The binder covered a largely helical surface of a lytic transglycosylase domain-containing protein from Pseudomonadota, where aromatic and aliphatic side chains lay among charged residues and short loops. All complexes described here were modelled, and every binding outcome was predicted from them rather than measured.

The target sequence was: MIDLPPASPPVAPYTAAINRETCVLQAAAHYRAHPDLVRAIIRTEKGTTGKVSYNKNGSFDMGLMQINSVHLTDFKKFNISRDMLVNNECLNIFIGTYLLRRGMLGTEDFWKGVGNYHSTTPEKNALYKQRVWENLKVIQGRK

The starting design, a 69-residue minibinder, was: QDFAKRKASKKTWYKYEELAEALIDIISPMIKDAEKEGSPAAKAPAKSLKKGLKHFKKQLATIRKKIAQ

The two are predicted to dock like this:
């Protein structure tokens, strides 16, 4: 009978106690990914909190790790909205790192797994993992 | 969203289980950080995160019942 509002997501919009660096380190440790790999993906995506990038197929990419809107169907069932993924930086980092790990579980090839964050299409996967590798070298001071 | 009334394939229910488990895992360090800070400014975020954890655990229990059917 009562039309209750949706339950608030567990991650409040207010995360003043947690800065970006702390979120990267915690998410990387939790999902057993190197924090520089997370940083390299952010650099490759040119992501910023608040950023929405539209793709030709009608999908869009959200926030710091440029999480694709294809995931919204599932996240909305848990009351995680577009606005939360676009604007809650720490949530974006944790969910993005979770999705990275999921892509890695789909293959025994580490770099193919990194490419799966972007696409499982062989050509797109190969291009993406090369760009992540180049950015990782920059982050780690390699030539 | 009320998972108790939703119909889906078993494969979809396993996906929901995985996602619910991931969301529980995501908020646990956030709660620990908020509690470790201990300031009054951290109290409200910590309570909100704890309510969310209870919510995801309830959703997970419902999802697992659907898988068992």
């Amino acid at each position: 009978m009562i039309d209750l509002p949706p339950a608030s997501p567990p991650v409040a919009p207010y995360t003043a106690a947690i800065n970006r660096e702390t979120c990267v380190l915690q998410a990387a440790a939790h999902y057993r990914a190197h924090p520089d790999l997370v940083r390299a993906i952010i650099r490759t995506e040119k992501g910023t909190t608040g950023k929405v990038s539209y793709n030709k197929n009608g999908s869009f990419d959200m926030g710091l790790m440029q999480i694709n809107s294809v995931h919204l169907t599932d996240f909305k069932k848990f009351n995680i909205s577009r606005d939360m993924l676009v604007n809650n930086e720490c949530l974006n980092i944790f969910i993005g790192t979770y999705l990275l790990r999921r892509g890695m579980l789909g293959t025994e090839d580490f770099w193919k797994g990194v490419g799966n964050y972007h696409s499982t299409t062989p050509e797109k996967n190969a291009l993406y993992k090369q760009r992540v590798w180049e950015n990782l070298k920059v982050i780690q001071g390699r030539k | 969203q009320d998972f108790a009334k939703r119909k889906a394939s078993k494969k979809t229910w396993y996906k929901y289980e995985e996602l619910a488990e991931a969301l529980i895992d995501i908020i646990s360090p956030m709660i620990k950080d908020a509690e470790k800070e201990g300031s009054p400014a951290a109290k409200a975020p910590a309570k909100s995160l704890k309510k969310g954890l209870k919510h995801f655990k309830k959703q997970l229990a419902t999802i697992r019942k659907k898988i068992a059917q």

The binder's first helix ran from the target's Asp74 and Phe78, across Tyr98 and Phe94, to the loop holding Ala17 and Ile18. Its second helix also reached target Phe78, and its N-terminal loop rested against target Lys77. Each candidate was made from the best design so far and compared with it.

The first candidate was Leu19→Tyr/Leu49→Lys. Leu19, in the first helix, had sat among the target's Asp74, Phe75, Phe78 and Tyr98, while Leu49, in the second, had grazed target Ala12. The candidate scored below the start. It gave no reliable pose, so crowding by the larger tyrosine was only a possible explanation.

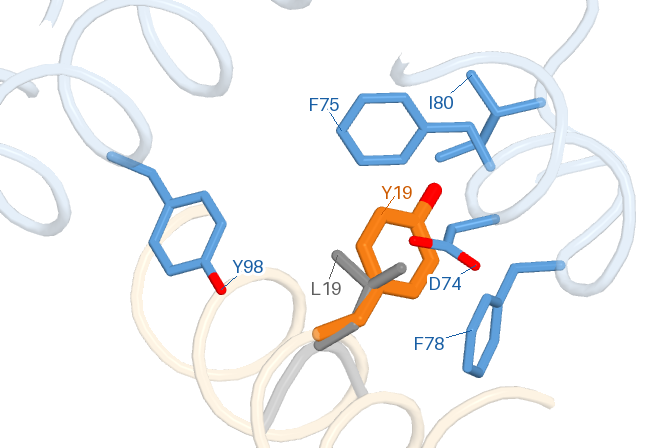
Leu19→Tyr is overlaid on the earlier pose near target Asp74, Phe75, Phe78 and Tyr98, with the old side chain gray, the new one orange and target residues blue. The close-ups each come from a single predicted structure, whose polar contacts are dashed; some don't hold up in repeat predictions, and the text doesn't count them.

Arg6→Tyr/Leu23→Phe/Gly52→Ser/Ile63→Tyr altered the loop and both helices. Arg6 had lain against the like-charged target Lys77, Leu23 against target Phe78 and Ile80, Gly52 near target Pro10, and Ile63 against target Phe78. This was a poorer predicted binder than the start. Its placement was uncertain, though the added rings may have been too bulky around target Phe78.

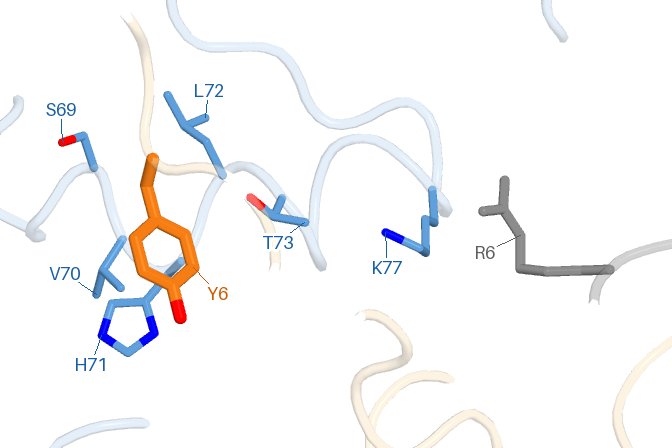
Arg6→Tyr is superimposed on the earlier pose beside target His71, Thr73 and Lys77.

In Glu18→Tyr/Asp25→Arg/Ser48→Ala/Phe56→Val, the first-helix residues Glu18 and Asp25 had respectively formed a salt bridge with target Arg102 and touched target His30. On the second helix, Ser48 had brushed target Pro10 and Ala12, and Phe56 had met target Phe78. The result scored below the start. No dependable contacts emerged, but losing acidic side chains near target Arg102 and His30 may have contributed.

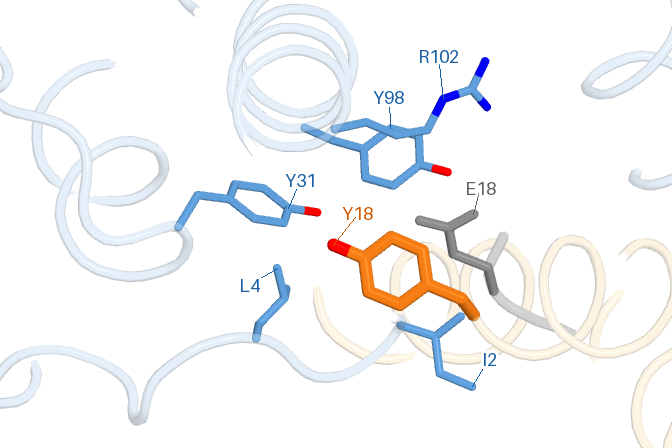
Glu18→Tyr is shown with target Tyr31, Tyr98 and Arg102.

Lys15→Ala/Leu19→Arg/Leu23→Tyr/Asp33→Ala changed only the first helix. Lys15 had made a salt bridge with target Asp74, both leucines had pressed on target Phe78 and its neighbours, and Asp33 had touched target Ile18 and hydrogen-bonded to target Gln26. The candidate scored below the start and could not be placed with confidence. Putting a charged arginine among aromatic rings was one plausible cost.

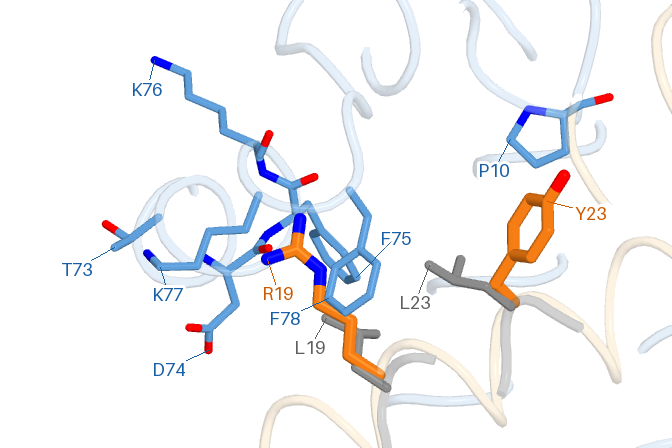
Leu19→Arg and Leu23→Tyr are overlaid on the earlier pose near target Asp74, Phe75 and Phe78.

Pro45→Glu/Gly52→Leu changed the second helix, where Pro45 had rested on target Tyr14 and Gly52 had scarcely reached target Pro10. It scored far above the start and became the best design so far. In a shifted pose, Glu45 touched target Pro13 and hydrogen-bonded to the backbone of target Ala17, while Leu52 lay against target Val11 and Ala12. The first helix gained contacts with target His30 and Tyr98 but loosened from Arg102. Replacing proline and glycine probably steadied the helix as well as adding contact, although neither substitution was tested alone.

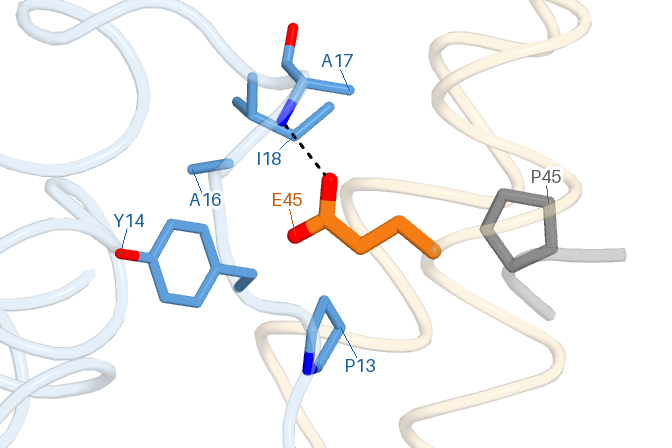
Pro45→Glu is shown beside target Pro13, Tyr14 and Ala17.

Glu18→Ile/Glu37→Asp replaced two first-helix glutamates, of which Glu18 had only skimmed target Arg102 and Glu37 had leaned on target Ile18. It was a poorer predicted binder than the best design so far. Ile18 found no stable partner, Asp37 hardly reached target Ala17, and the second helix lost contacts with target Val11 and Pro13. Both new residues favor helices less than glutamate does, which may have mattered.

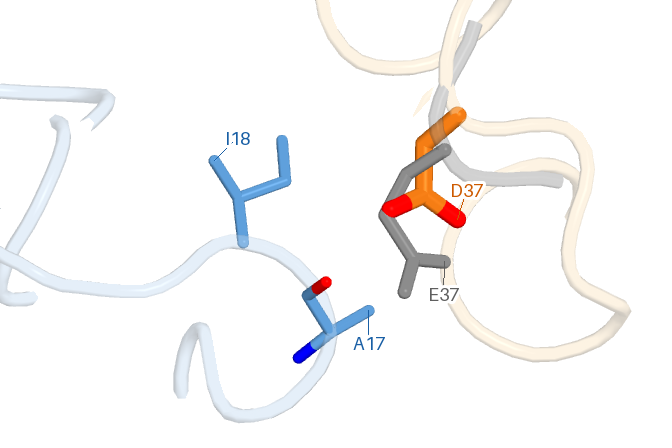
Glu37→Asp appears with target Ala17 and Ile18.

Before Gln1→Glu/Met30→Phe, the loop residue Gln1 had shared a backbone hydrogen bond with target Lys77, and Met30 in the first helix had nestled against target Cys90, Leu91 and Phe94. The pair scored below the best design so far. Glu1 made no lasting contact, while Phe30 kept the methionine's partners and added target Ile18. The pose shifted, however, and first-helix contacts with target His30 were lost, suggesting that the rigid ring fitted only at a cost elsewhere.

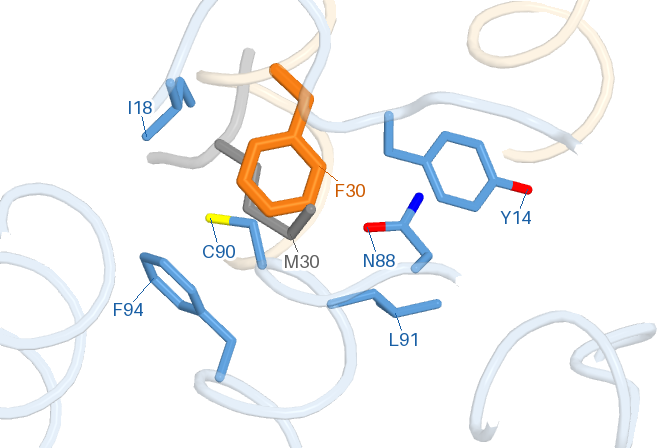
Met30→Phe is shown among target Ile18, Cys90, Leu91 and Phe94.

Next came Arg6→Lys/Tyr16→Phe/Ile26→Val/Leu52→Met. Arg6 and Tyr16 had touched target Lys77, Ile26 in the first helix had fitted against target Tyr31, Ile95 and Tyr98, and Leu52 had covered target Val11 and Ala12. This was a far poorer predicted binder. It adopted a different pose, with Val26 on target Gln26 and Phe94, Phe16 on target Phe75, Phe78 and Ile80, and Met52 on target Asn88. Shortening Ile26 may have weakened an anchor, though these conservative changes could not be separated.

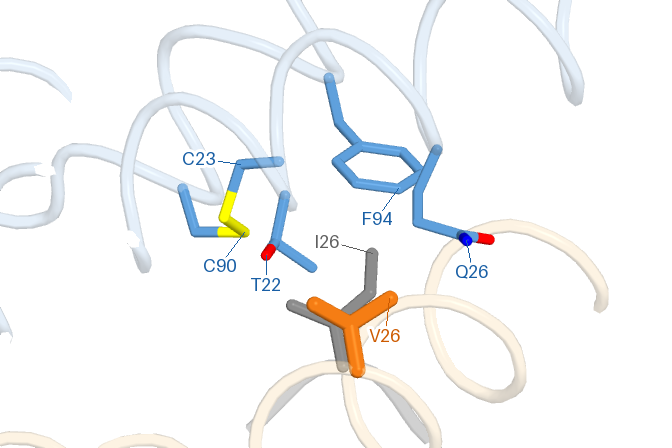
Ile26→Val is shown near target Gln26 and Phe94, with the old binder overlaid on the new pose.

Lys15→His/Asp33→Leu replaced the lysine paired with target Asp74 and the aspartate lying against target Gln26. It scored above the best design so far, and both substitutions were carried forward. His15 hydrogen-bonded to target Asp74, and Leu33 reached target Phe94 as well as Gln26. Binder Glu45 moved its hydrogen bond to target Asn88. Leucine plausibly suited the edge of the aromatic patch better than a carboxylate, while histidine preserved a polar link.

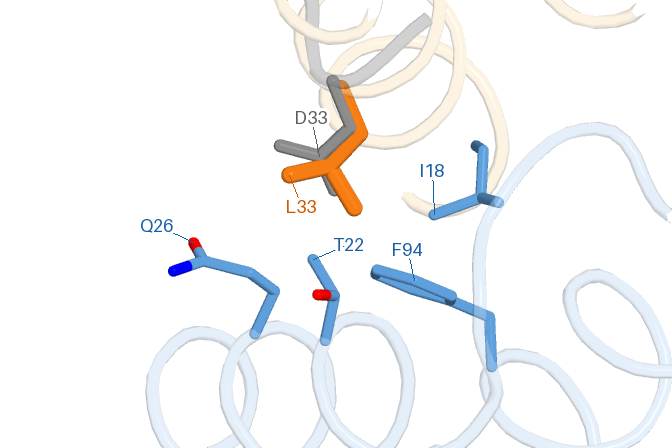
Asp33→Leu appears with target Ile18, Thr22, Gln26 and Phe94.

Tyr16→Ala/Glu37→Lys removed a first-helix ring that had rested on target Lys77 and reversed a charge in slight contact with target Ala17. The candidate was a poorer predicted binder. Ala16 met target Ile2 and Lys37 met target Ile18, but contacts with target Phe78, Asn79 and Asn88 disappeared elsewhere. The tyrosine may have helped seat its end of the binder.

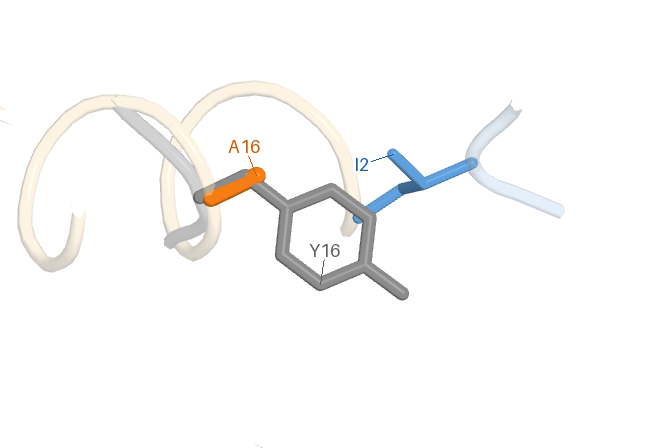
Tyr16→Ala is shown beside target Ile2, with the old binder superimposed on the new pose.

In Arg6→Met/Pro29→Ala/His55→Lys/Phe56→Gln, Arg6 had touched target Lys77, and Pro29 in the first helix had met target His30 and Phe94. On the second helix, His55 had hydrogen-bonded to target Asn79 and Phe56 had covered target Phe78 and Ile80. This was a better predicted binder and became the best design so far. Ala29 retained target Phe94 and Gln56 hydrogen-bonded to the backbone of target Phe78, whereas Met6 and Lys55 made little or no contact. Binder Tyr16, Leu19 and Leu23 gained target Phe78, Tyr98 and Ile95 respectively, as Asp25 left target His30. Removing the proline may have let the first helix settle more closely, but its share was not isolated.

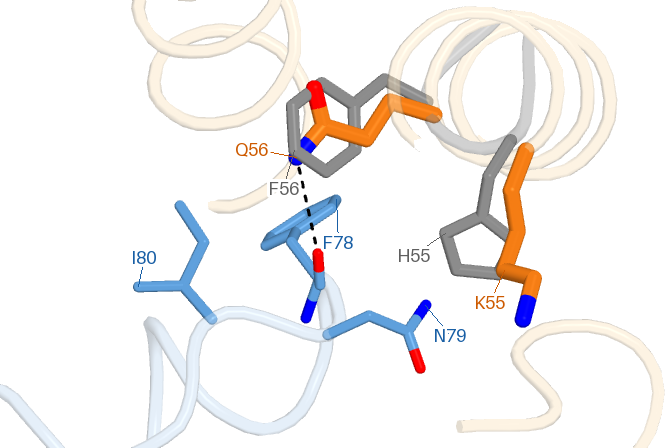
Phe56→Gln and His55→Lys are shown with target Phe78, Asn79 and Ile80.

Glu45→Thr/Gln59→Phe altered the second helix. Glu45 had touched target Ala17 and hydrogen-bonded to target Asn88, while Gln59 had touched target Phe78 and bonded to the backbone of target Lys77. The candidate scored about level with the best design so far and was not kept. Thr45 bonded to the backbone of target Pro13, and Phe59 lay on target Phe78 and Asn79, apparently an even exchange.

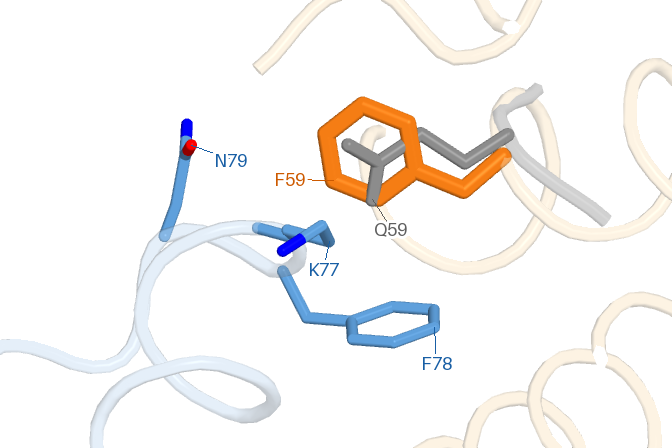
Gln59→Phe appears beside target Lys77, Phe78 and Asn79.

His15→Met/Glu45→His replaced the hydrogen-bond partners of target Asp74 and Asn88 respectively. It scored below the best design so far. Met15 only grazed target Asp74, His45 rested on target Tyr14 and Ala17, and binder Leu19 lost target Tyr98. A methionine side chain cannot donate a hydrogen bond to aspartate, and the loss of polar links at either position could have contributed.

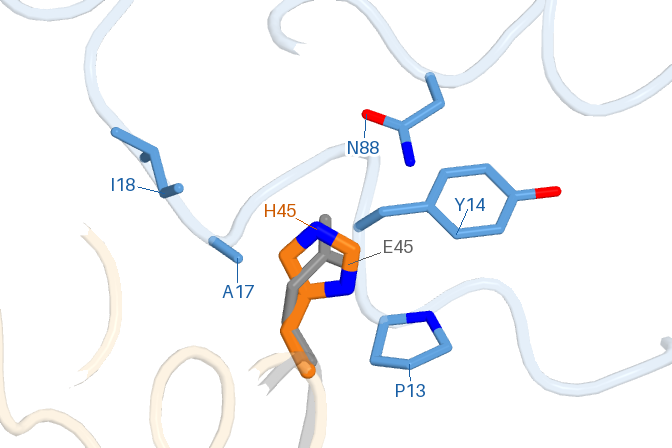
Glu45→His is shown with target Tyr14, Ala17 and Asn88.

Another candidate combined Ala20→Ile/Ile26→Tyr/Leu33→Glu/Gln59→Tyr. Ala20 and Gln59 had contacted target Phe78, Ile26 had sat among target Tyr31, Phe94, Ile95 and Tyr98, and Leu33 had covered target Ile18, Thr22, Gln26 and Phe94. It scored far below the best design so far. The pose was different, with Tyr26 hydrogen-bonded to target Asn88, Glu33 retaining only target Ile18, and Tyr59 away from target Phe78, which Ile20 still touched. A bulky ring and a new charge probably fitted the nonpolar patch poorly.

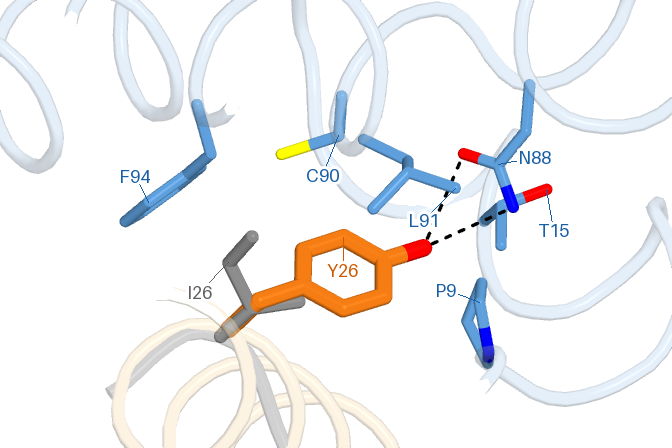
Ile26→Tyr is shown near target Asn88, Cys90, Leu91 and Phe94, with the old binder overlaid on the new pose.

Met30→Leu/Gln59→Ser exchanged the methionine on target Cys90, Leu91 and Phe94 and the glutamine at target Lys77 and Phe78. Predicted binding was about unchanged, and the pair was not carried forward. Leu30 kept the same partners, and Ser59 touched target Phe78 without the backbone bond. Leucine seemed an adequate stand-in, and that bond appeared dispensable.

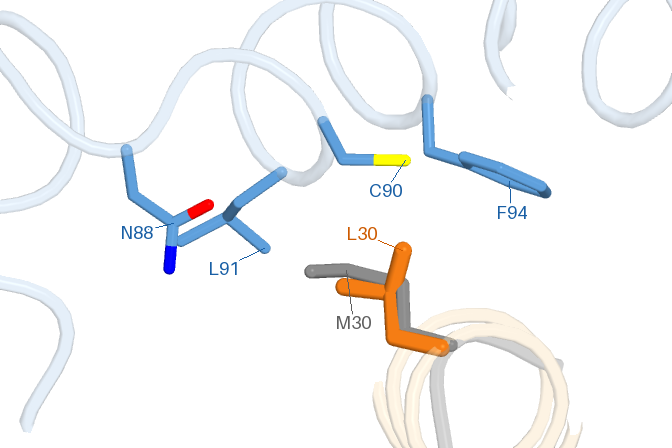
Met30→Leu appears among target Cys90, Leu91 and Phe94.

Ala41→Glu/Ala42→Gly/Glu45→Thr/Gln56→Leu lay wholly in the second helix. Both alanines had brushed target Ala17, Glu45 had bonded to target Asn88, and Gln56 to the backbone of target Phe78. The candidate scored about the same as the best design so far, which stayed in place. Glu41 and Gly42 remained peripheral, Thr45 bonded to the backbone of target Pro13, and Leu56 leaned on target Phe78. The new contacts may have offset the lost ones.

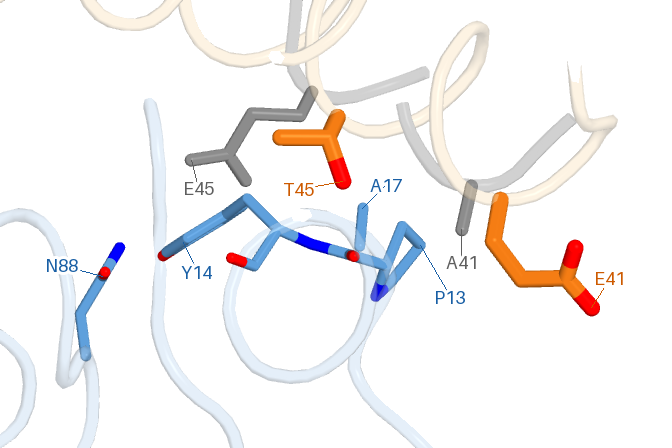
Glu45→Thr and Ala41→Glu are shown with target Pro13, Tyr14, Ala17 and Asn88.

The best design overall carried Arg6→Met/Lys15→His/Pro29→Ala/Asp33→Leu/Pro45→Glu/Gly52→Leu/His55→Lys/Phe56→Gln. It was a far better predicted binder than the start, with a confidently modelled interface.

Its sequence was: QDFAKMKASKKTWYHYEELAEALIDIISAMIKLAEKEGSPAAKAEAKSLKKLLKKQKKQLATIRKKIAQ

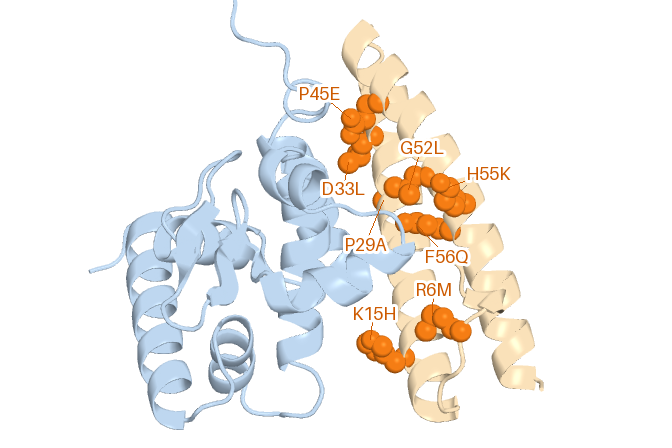
The whole final complex is shown with the target pale blue, the binder pale orange and the side chains that differ from the start as orange spheres.

The predictions favored a first helix presenting aliphatic side chains to the target's aromatic surface. Binder Leu19 and Leu23 covered target Phe75 and Phe78, Ile26 sat among target Tyr31, Phe94, Ile95 and Tyr98, and methionine or leucine at 30, together with Leu33, extended the cover around target Phe94. At the margins, they favored Tyr16 against target Lys77 and Phe78, a hydrogen-bond donor at 15 for target Asp74, and glutamate or threonine at 45. Binder positions 56 and 59 accepted either polar or nonpolar side chains beside target Phe78.

Because substitutions always came in groups, each preference remained an inference. With that limit, the predictions favored helix-forming residues over proline or glycine at binder positions 29 and 52, and the removal of proline at 45. They went against aromatic rings at 19, 23, 26 and 30, a shorter side chain at 26, and charge at 19 or 33.